The target was a peptidase S26 domain-containing protein from rosids: MRAMMFWRNLEQIGLTAIDLRNMAFSLVKFSCCLHVTATYLVDPSVCRGPSMIPTIGPMTSFLLTERISPRFGKVERGDLVIVQSPENPRKFSCKRLLGLEGDSVTFLVDPKNSDKCETVVVPKGHVWVQGDNIYNSRDSRQLGPVPYGLLQAKVFWRLWPPGGFGPLGKI

The starting binder was a nanobody, numbered here sequentially along its chain: EVQLVESGGGLVQAGESLRLSCAASGSISSIYRMGWYRQPPGKQREGVAAISYYGYITYAESVKGRFAISKANAKNTVYLQMNSLRPEDTAVYYCKVYDEDDDYWGQGTQVTVSS

Predicted starting complex, target first:
Amino acid sequence: MRAMMFWRNLEQIGLTAIDLRNMAFSLVKFSCCLHVTATYLVDPSVCRGPSMIPTIGPMTSFLLTERISPRFGKVERGDLVIVQSPENPRKFSCKRLLGLEGDSVTFLVDPKNSDKCETVVVPKGHVWVQGDNIYNSRDSRQLGPVPYGLLQAKVFWRLWPPGGFGPLGKI
Amino acid sequence: EVQLVESGGGLVQAGESLRLSCAASGSISSIYRMGWYRQPPGKQREGVAAISYYGYITYAESVKGRFAISKANAKNTVYLQMNSLRPEDTAVYYCKVYDEDDDYWGQGTQVTVSS
Repeated sequence: MRAMMFWRNLEQIGLTAIDLRNMAFSLVKFSCCLHVTATYLVDPSVCRGPSMIPTIGPMTSFLLTERISPRFGKVERGDLVIVQSPENPRKFSCKRLLGLEGDSVTFLVDPKNSDKCETVVVPKGHVWVQGDNIYNSRDSRQLGPVPYGLLQAKVFWRLWPPGGFGPLGKI
Repeated sequence: EVQLVESGGGLVQAGESLRLSCAASGSISSIYRMGWYRQPPGKQREGVAAISYYGYITYAESVKGRFAISKANAKNTVYLQMNSLRPEDTAVYYCKVYDEDDDYWGQGTQVTVSS
């Protein structure tokens, strides 16, 4: 009787220890998964300036970006993207993807002074990006088609300002 | 400040060639695109050719196949080789530089093509 209760208590302690180990393992797995997601997949970015008015105001905005879609070629027309600047690999801008390889993109050449439009077919390995503010943006209308490799991230969420908190997406 | 120095204009006979050059200097941030515009007598200024930082080239339809644009990145210089010139190509030719921050115009160089 007393020896059987002793062995039953040891078994109960052992089962509890296994459960605690499994719970700790699950917490470590969850924490590692969360860390990898935050480190490699989603990144906060700062956006400022007039080029994305009205979608993104001229004041400082904090945005969430993800690097998966550009890396795997999964960007679509209408996506908001982060594009690397010419000559300065550490300078980036937020633009809207308007054309993929083979697309015909029609744009106003000089929207402040003329209704003249041009159409460009986007060459292989390139994309066409523009700011949402057609009157004040330095984009593919000046640069021409941009090599796909300069797409760094896709914007999907606004963190700041609070009045605009939430998803950012296609027009 | 950005300074544009244009050269190579002049008087030529129809069917001859000219080469324009435009060198950009000064406080240049990042050149997005360099190109040429022209203003014919009594007409509005029109685009002729442009070359982007990435080497993307555009031509006006009226000059395609006759004009060639190129650049020398180390010199921040753009060239316009104008072949098979016609009297209708007579204009003041302006260099335009699209910098990251602003656009800049040259002072213009006269090209006159006589019959």

All structures and binding changes were computed predictions, not laboratory measurements.

## Mutant 1: D103Y

Binder Asp103, in CDR3, formed a salt bridge with target Arg138. D103Y was predicted to diminish binding sharply, and the starting design was kept. The mutant had no reliable pose, perhaps because this early interface depended on the charge pair.

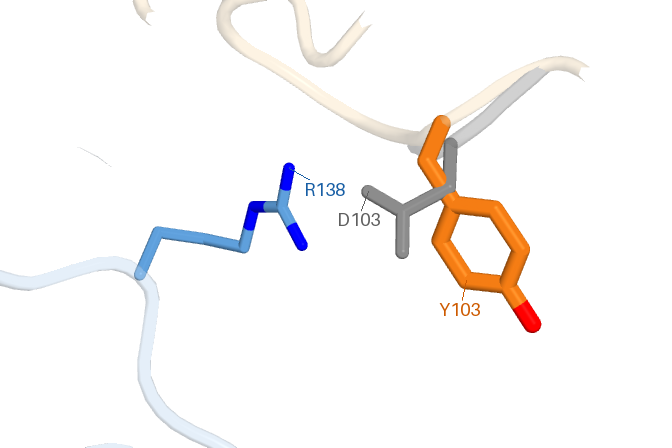
D103Y overlaid on the earlier pose beside target Arg138, with the old side chain gray, the new one orange and the target blue. In every panel, a dashed line is a polar contact in that particular model; the discussion ignores those that don't recur across predictions.

## Mutant 2: S30G

S30G removed a CDR1 side chain that only grazed target Pro86 and Glu87. Predicted binding was essentially unchanged, and serine stayed. Glycine still brushed Glu87, suggesting that there had been little to lose.

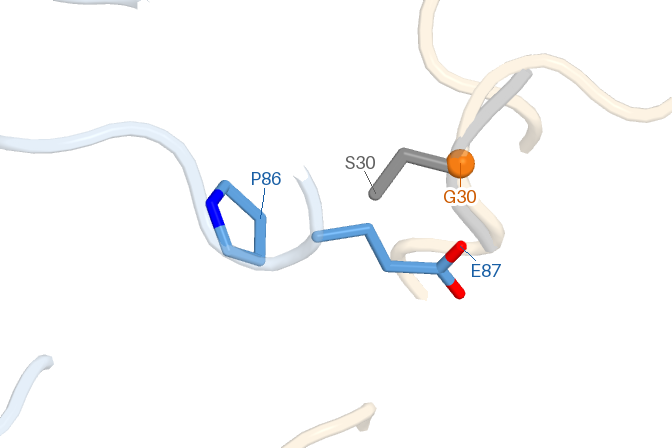
S30G near target Pro86 and Glu87.

## Mutant 3: Y53H+D99F+D102K

Binder Tyr53, in CDR2, rested against target Pro86 and Glu87. In CDR3, Asp99 made a backbone hydrogen bond to target Arg138, which Asp102 scarcely reached. The triple mutation was predicted to diminish binding greatly and was dropped. No dependable pose emerged, and the effects of the individual mutations could not be separated.

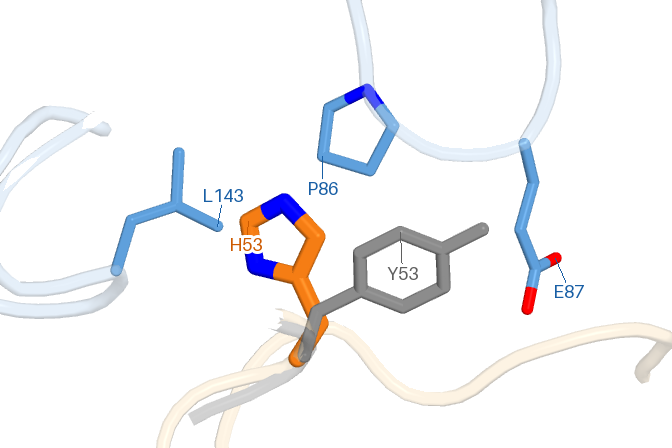
Y53H overlaid on the earlier pose, with target Pro86, Glu87 and Leu143.

## Mutant 4: T58Y

Binder Thr58, in CDR2, had no lasting contact with the target. T58Y was predicted to boost binding, making this the best design so far.

The new ring lay against target Glu118, which also gained a salt bridge from binder Arg33. Binder Ser30 and Tyr53 formed hydrogen bonds to target Glu87, while binder Tyr32 left target Pro86. The gain may have come from this wider settling of the interface as much as from the ring itself.

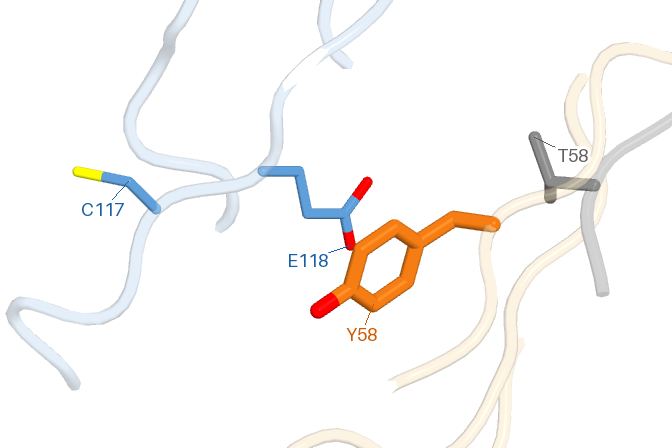
T58Y beside target Cys117 and Glu118.

## Mutant 5: Y54M

Tyr54 of CDR2 sat on a hydrophobic patch of target Pro86, Leu143, Val146 and Pro147, its backbone hydrogen-bonded to that of Leu143. Methionine was predicted to diminish binding markedly, so tyrosine stayed.

Met54 kept these contacts except Val146. Target Glu87 exchanged its hydrogen bonds from binder Ser30 and Tyr53 for one from Tyr32, and came close to the like-charged binder Glu100. The cost may have lain partly in this rearrangement.

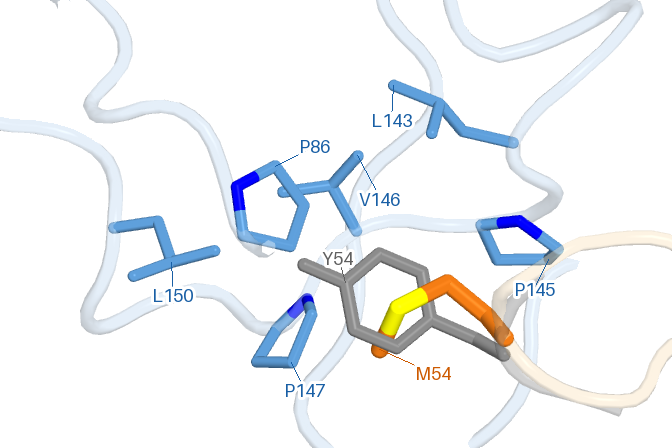
Y54M among target Pro86, Leu143, Val146 and Pro147.

## Mutant 6: D99Y

D99Y replaced the binder residue whose backbone bonded to target Arg138. It was predicted to diminish binding strongly and was discarded. Tyr99 found no stable partner, and binder Arg33 and Ser52 lost their packing against target Gln142 and Leu143, respectively. The bulky ring probably shifted the loop, at a cost that new contacts, including a salt bridge from binder Asp101 to Arg138, did not repay.

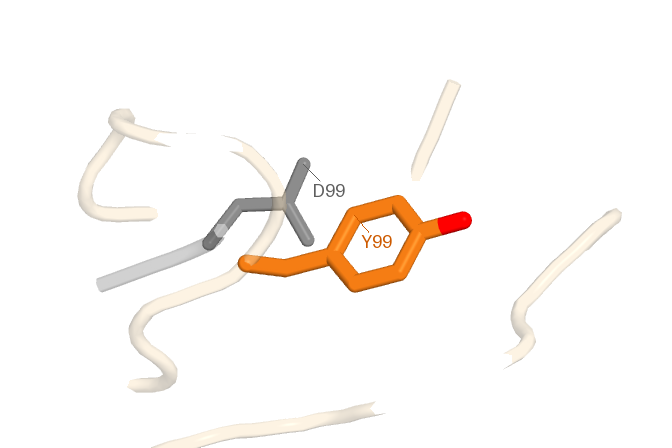
D99Y, with no target residue near enough to draw.

## Mutant 7: D101N

Asp101 of CDR3 made only glancing contact with target Arg138. D101N left predicted binding about level and was not adopted. Asparagine touched Arg138 just as lightly, so the charge here seemed unimportant.

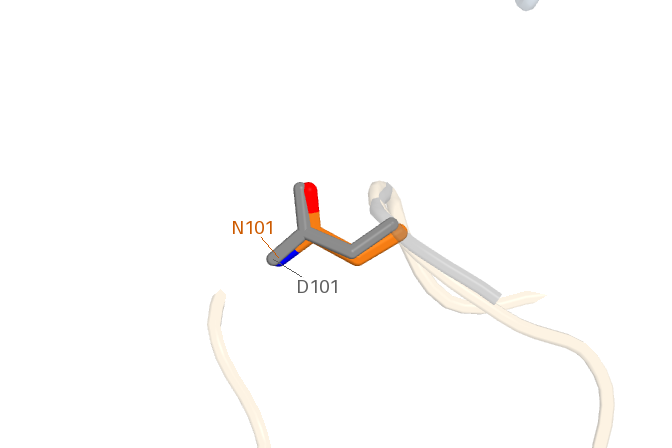
D101N, with no target residue within drawing range.

## Mutant 8: Y58L

Binder Tyr58 lay against target Glu118. Exchanging it for leucine was predicted to diminish binding, and tyrosine was retained. Leu58 still reached Glu118, but the salt bridge from binder Arg33 disappeared, and binder Tyr54 lost target Val146 and its backbone bond to Leu143. A purely aliphatic side chain may have been a poor neighbor for the charge pair.

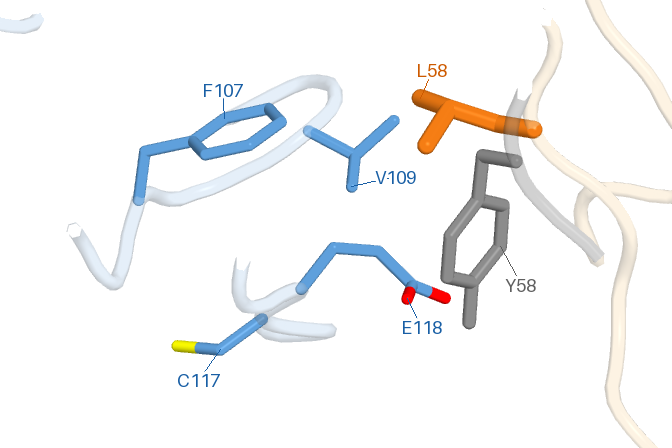
Y58L with target Phe107, Val109, Cys117 and Glu118.

## Mutant 9: Y32I

In CDR1, Tyr32 nestled against target Arg138, Gln142 and Leu143. Y32I was predicted to diminish binding severely and was set aside. The mutant could not be placed with confidence. Isoleucine branches right beside the backbone, and that shape may have fitted this site badly.

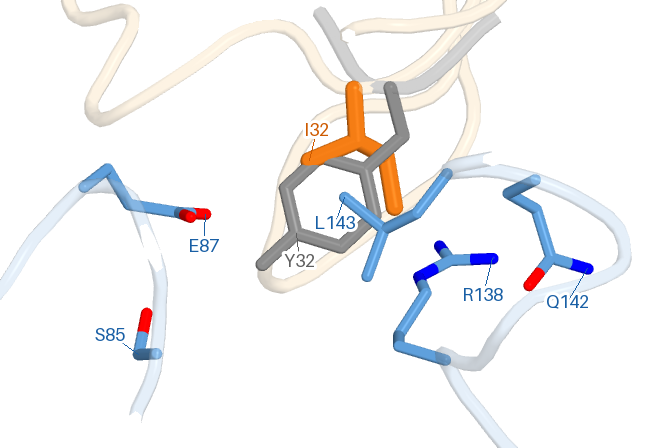
Y32I with target Glu87, Arg138, Gln142 and Leu143.

## Mutant 10: Y54H+Y58F+D99N

This mutant altered binder Tyr54 on the hydrophobic patch, Tyr58 beside target Glu118, and Asp99 at target Arg138. Together the mutations were predicted to diminish binding steeply, and none was kept. Polar histidine may have suited the patch poorly, but with no reliable pose and no separate tests, the cause remained open.

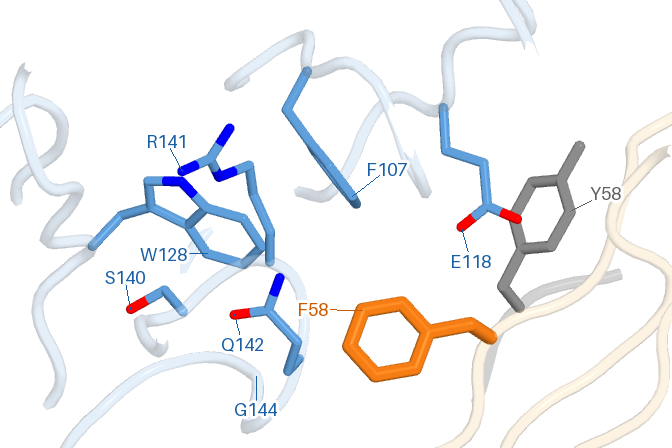
Y58F with target residues including Phe107, Glu118 and Arg141.

## Mutant 11: S52L+Y54M+D103Y

Ser52 of CDR2 touched target Leu143 and hydrogen-bonded to its backbone, while binder Tyr54 covered the hydrophobic patch. Binder Asp103 paired with target Arg138 but also lay near the like-charged target Asp110. The combination was predicted to boost binding and became the best design so far.

Leu52 packed against target Gln142 and Gly144, and Met54 preserved the contacts of Tyr54, including Val146. Tyr103 lay on target Val109 and Asp110 and hydrogen-bonded to the Val109 backbone, plausibly relieving charge repulsion. Binder Tyr53 gained a backbone bond to target Gln142, and binder Tyr32 took over from Ser30 in bonding to target Glu87.

Y54M and D103Y had each been unfavorable alone in earlier designs, so their effects apparently depended on context. S52L was never tested alone, and the credit belonged to the set.

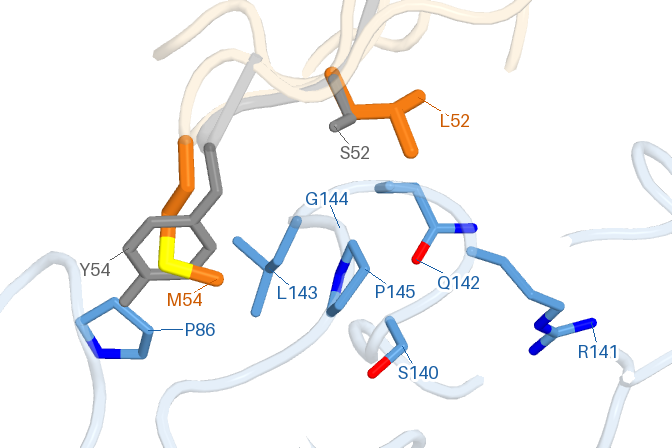
Y54M and S52L with target Pro86, Gln142, Leu143 and Gly144.

## Mutant 12: Y32L

Binder Tyr32 now hydrogen-bonded to target Glu87 and leaned on Arg138 and Leu143. Leucine was predicted to boost binding, and this mutant was carried forward as the best design so far.

Leu32 gave up the hydrogen bond but fitted against target Glu87, Arg138, Gln142 and Leu143, and binder Tyr53 regained target Pro86. Shape seemed to count for more than the hydroxyl. Leucine branches farther from the backbone than isoleucine, which might explain the contrast with Y32I, although the parent designs also differed.

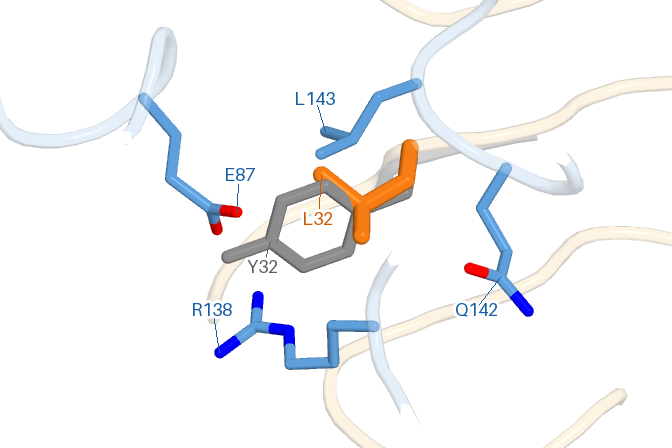
Y32L among target Glu87, Arg138, Gln142 and Leu143.

## Mutant 13: Y56G

Tyr56 of CDR2 covered target Val120, Pro123 and Pro145. Y56G was predicted to diminish binding heavily and was rejected. Glycine made no steady contact, and binder Tyr58 came away from target Glu118. The ring had probably both buried this nonpolar surface and steadied its neighbor.

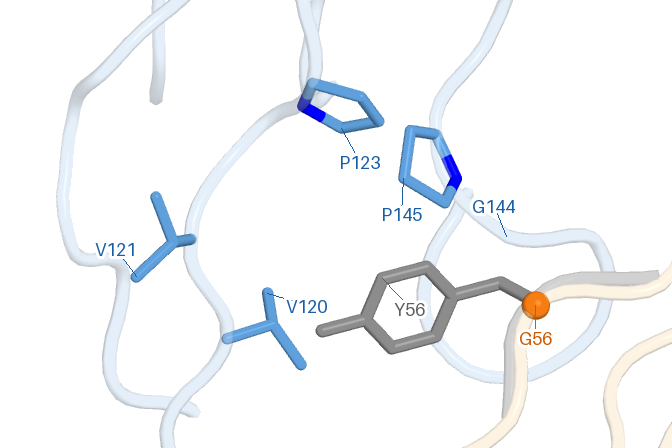
Y56G opposite target Val120, Pro123 and Pro145.

## Mutant 14: L52I

Binder Leu52 sat against target Gln142 and Gly144. Its isomer isoleucine was predicted to diminish binding drastically, so leucine stayed. No trustworthy pose was found. Serine and leucine had both been accommodated, suggesting that a branch next to the backbone crowded this close approach.

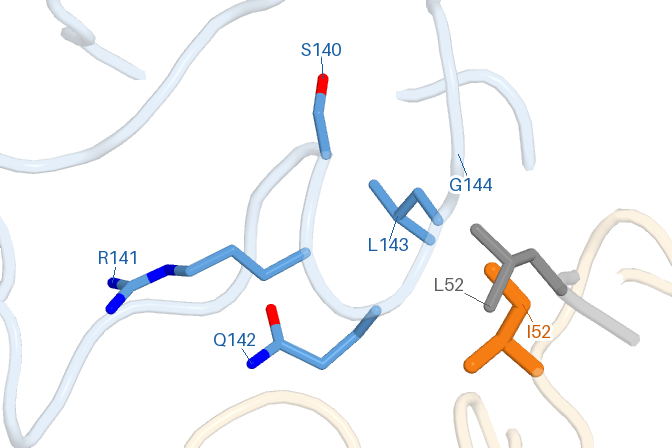
L52I beside the target stretch from Ser140 to Gly144.

## Mutant 15: Y58N

Y58N put a small amide in place of the binder ring that rested on target Glu118. Predicted binding hardly moved, and Tyr58 was kept. Asn58 hydrogen-bonded to Glu118, so a polar contact could apparently stand in for packing.

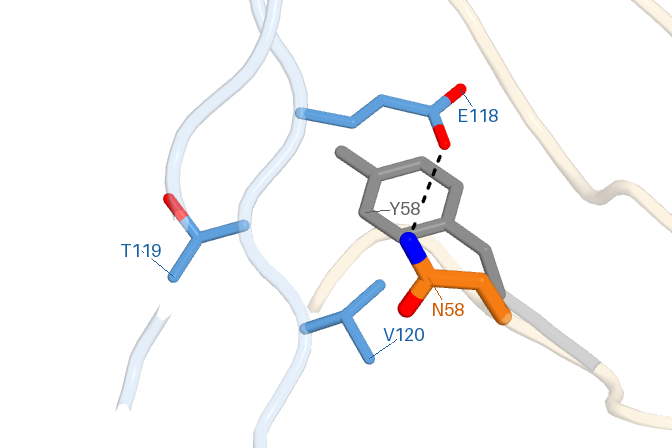
Y58N with target Glu118, Thr119 and Val120.

## Mutant 16: Y58T

Y58T restored the binder's original threonine where tyrosine contacted target Glu118. Binding was predicted to remain about the same, and the best design so far was unchanged. Thr58 only skimmed Glu118, while binder Ser30 gained a hydrogen bond to target Arg138. The tyrosine that had helped earlier now seemed dispensable, perhaps because later mutations held the interface in place.

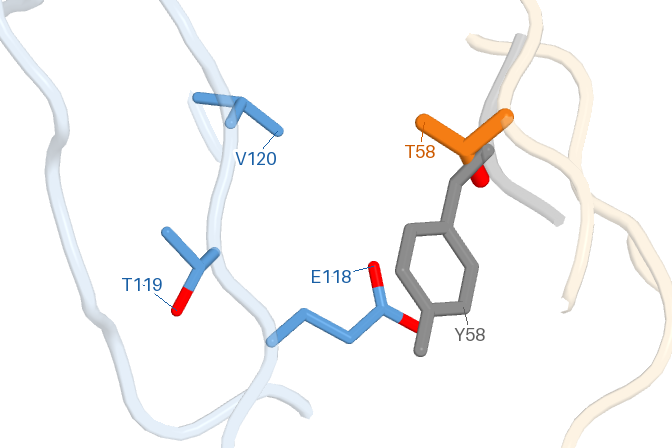
Y58T near target Glu118, Thr119 and Val120.

## Mutant 17: Y98V

Tyr98 of CDR3 pressed against target Gln142. Shortening it to valine was predicted to diminish binding greatly, and the mutation was dropped. There was no reliable pose to inspect, but valine probably lacked the reach to replace the ring.

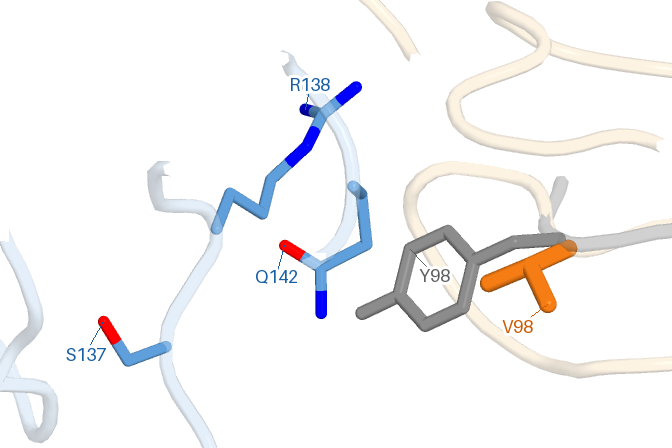
Y98V overlaid on the earlier pose, with target Ser137, Arg138 and Gln142.

## Mutant 18: R33H+Y56Q+Y103K

Arg33 of CDR1 formed a salt bridge with target Glu118, bonded to the Arg141 backbone and touched Gln142. Binder Tyr56 covered target Val120, Pro123 and Pro145, and binder Tyr103 met target Val109 and Asp110. Replacing all three was predicted to diminish binding sharply, and the mutant was discarded. It had no dependable pose. Both charge pairing and nonpolar packing were probably lost, though no single mutation could be blamed.

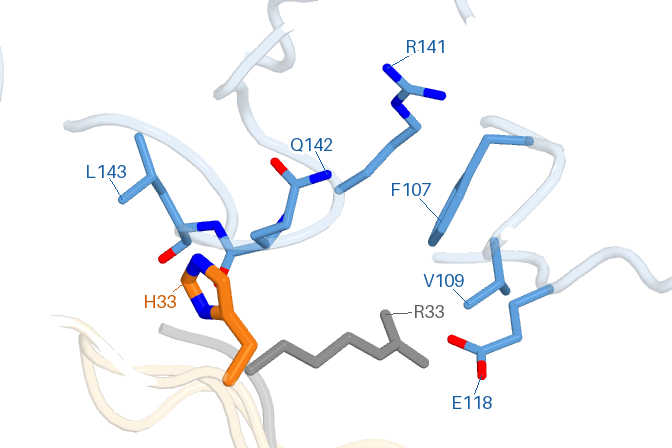
R33H overlaid on the earlier pose, with target Glu118, Arg141 and Gln142.

## What the predictions favored

The best design overall was mutant 12, carrying Y32L+S52L+Y54M+T58Y+D103Y. Its interface was modelled with confidence, and together these mutations were predicted to boost binding greatly over the start.

Its sequence was: EVQLVESGGGLVQAGESLRLSCAASGSISSILRMGWYRQPPGKQREGVAAILYMGYIYYAESVKGRFAISKANAKNTVYLQMNSLRPEDTAVYYCKVYDEDDYYWGQGTQVTVSS

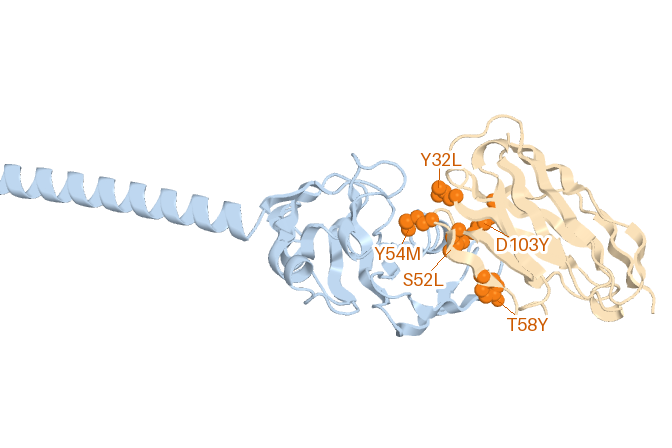
The final complex, with the target pale blue, the binder pale orange and the mutated side chains as orange spheres.

The predictions favored close packing around the target's helical Gln142 and Leu143. Leucines at binder positions 32 and 52 and tyrosines at 53 and 98 supplied it, supported by backbone hydrogen bonds from positions 53 and 54. The neighboring nonpolar surfaces suited large side chains: tyrosine at 56, and tyrosine or methionine at 54, the latter favored only alongside Leu52 and Tyr103.

Around this core, binder Arg33 and Lys96 paired with target Glu118 and Asp110, and the backbone of binder Glu100 bonded to target Arg138. Binder position 58 eventually accepted tyrosine, asparagine or threonine, while 30 and 101 tolerated the small changes tried.

The predictions disfavored isoleucine at binder positions 32 and 52, small replacements for the rings at 56 and 98, leucine at 58, and tyrosine at 99. They also favored judging mutations in their current surroundings, since ones that were costly alone could belong to a better combination.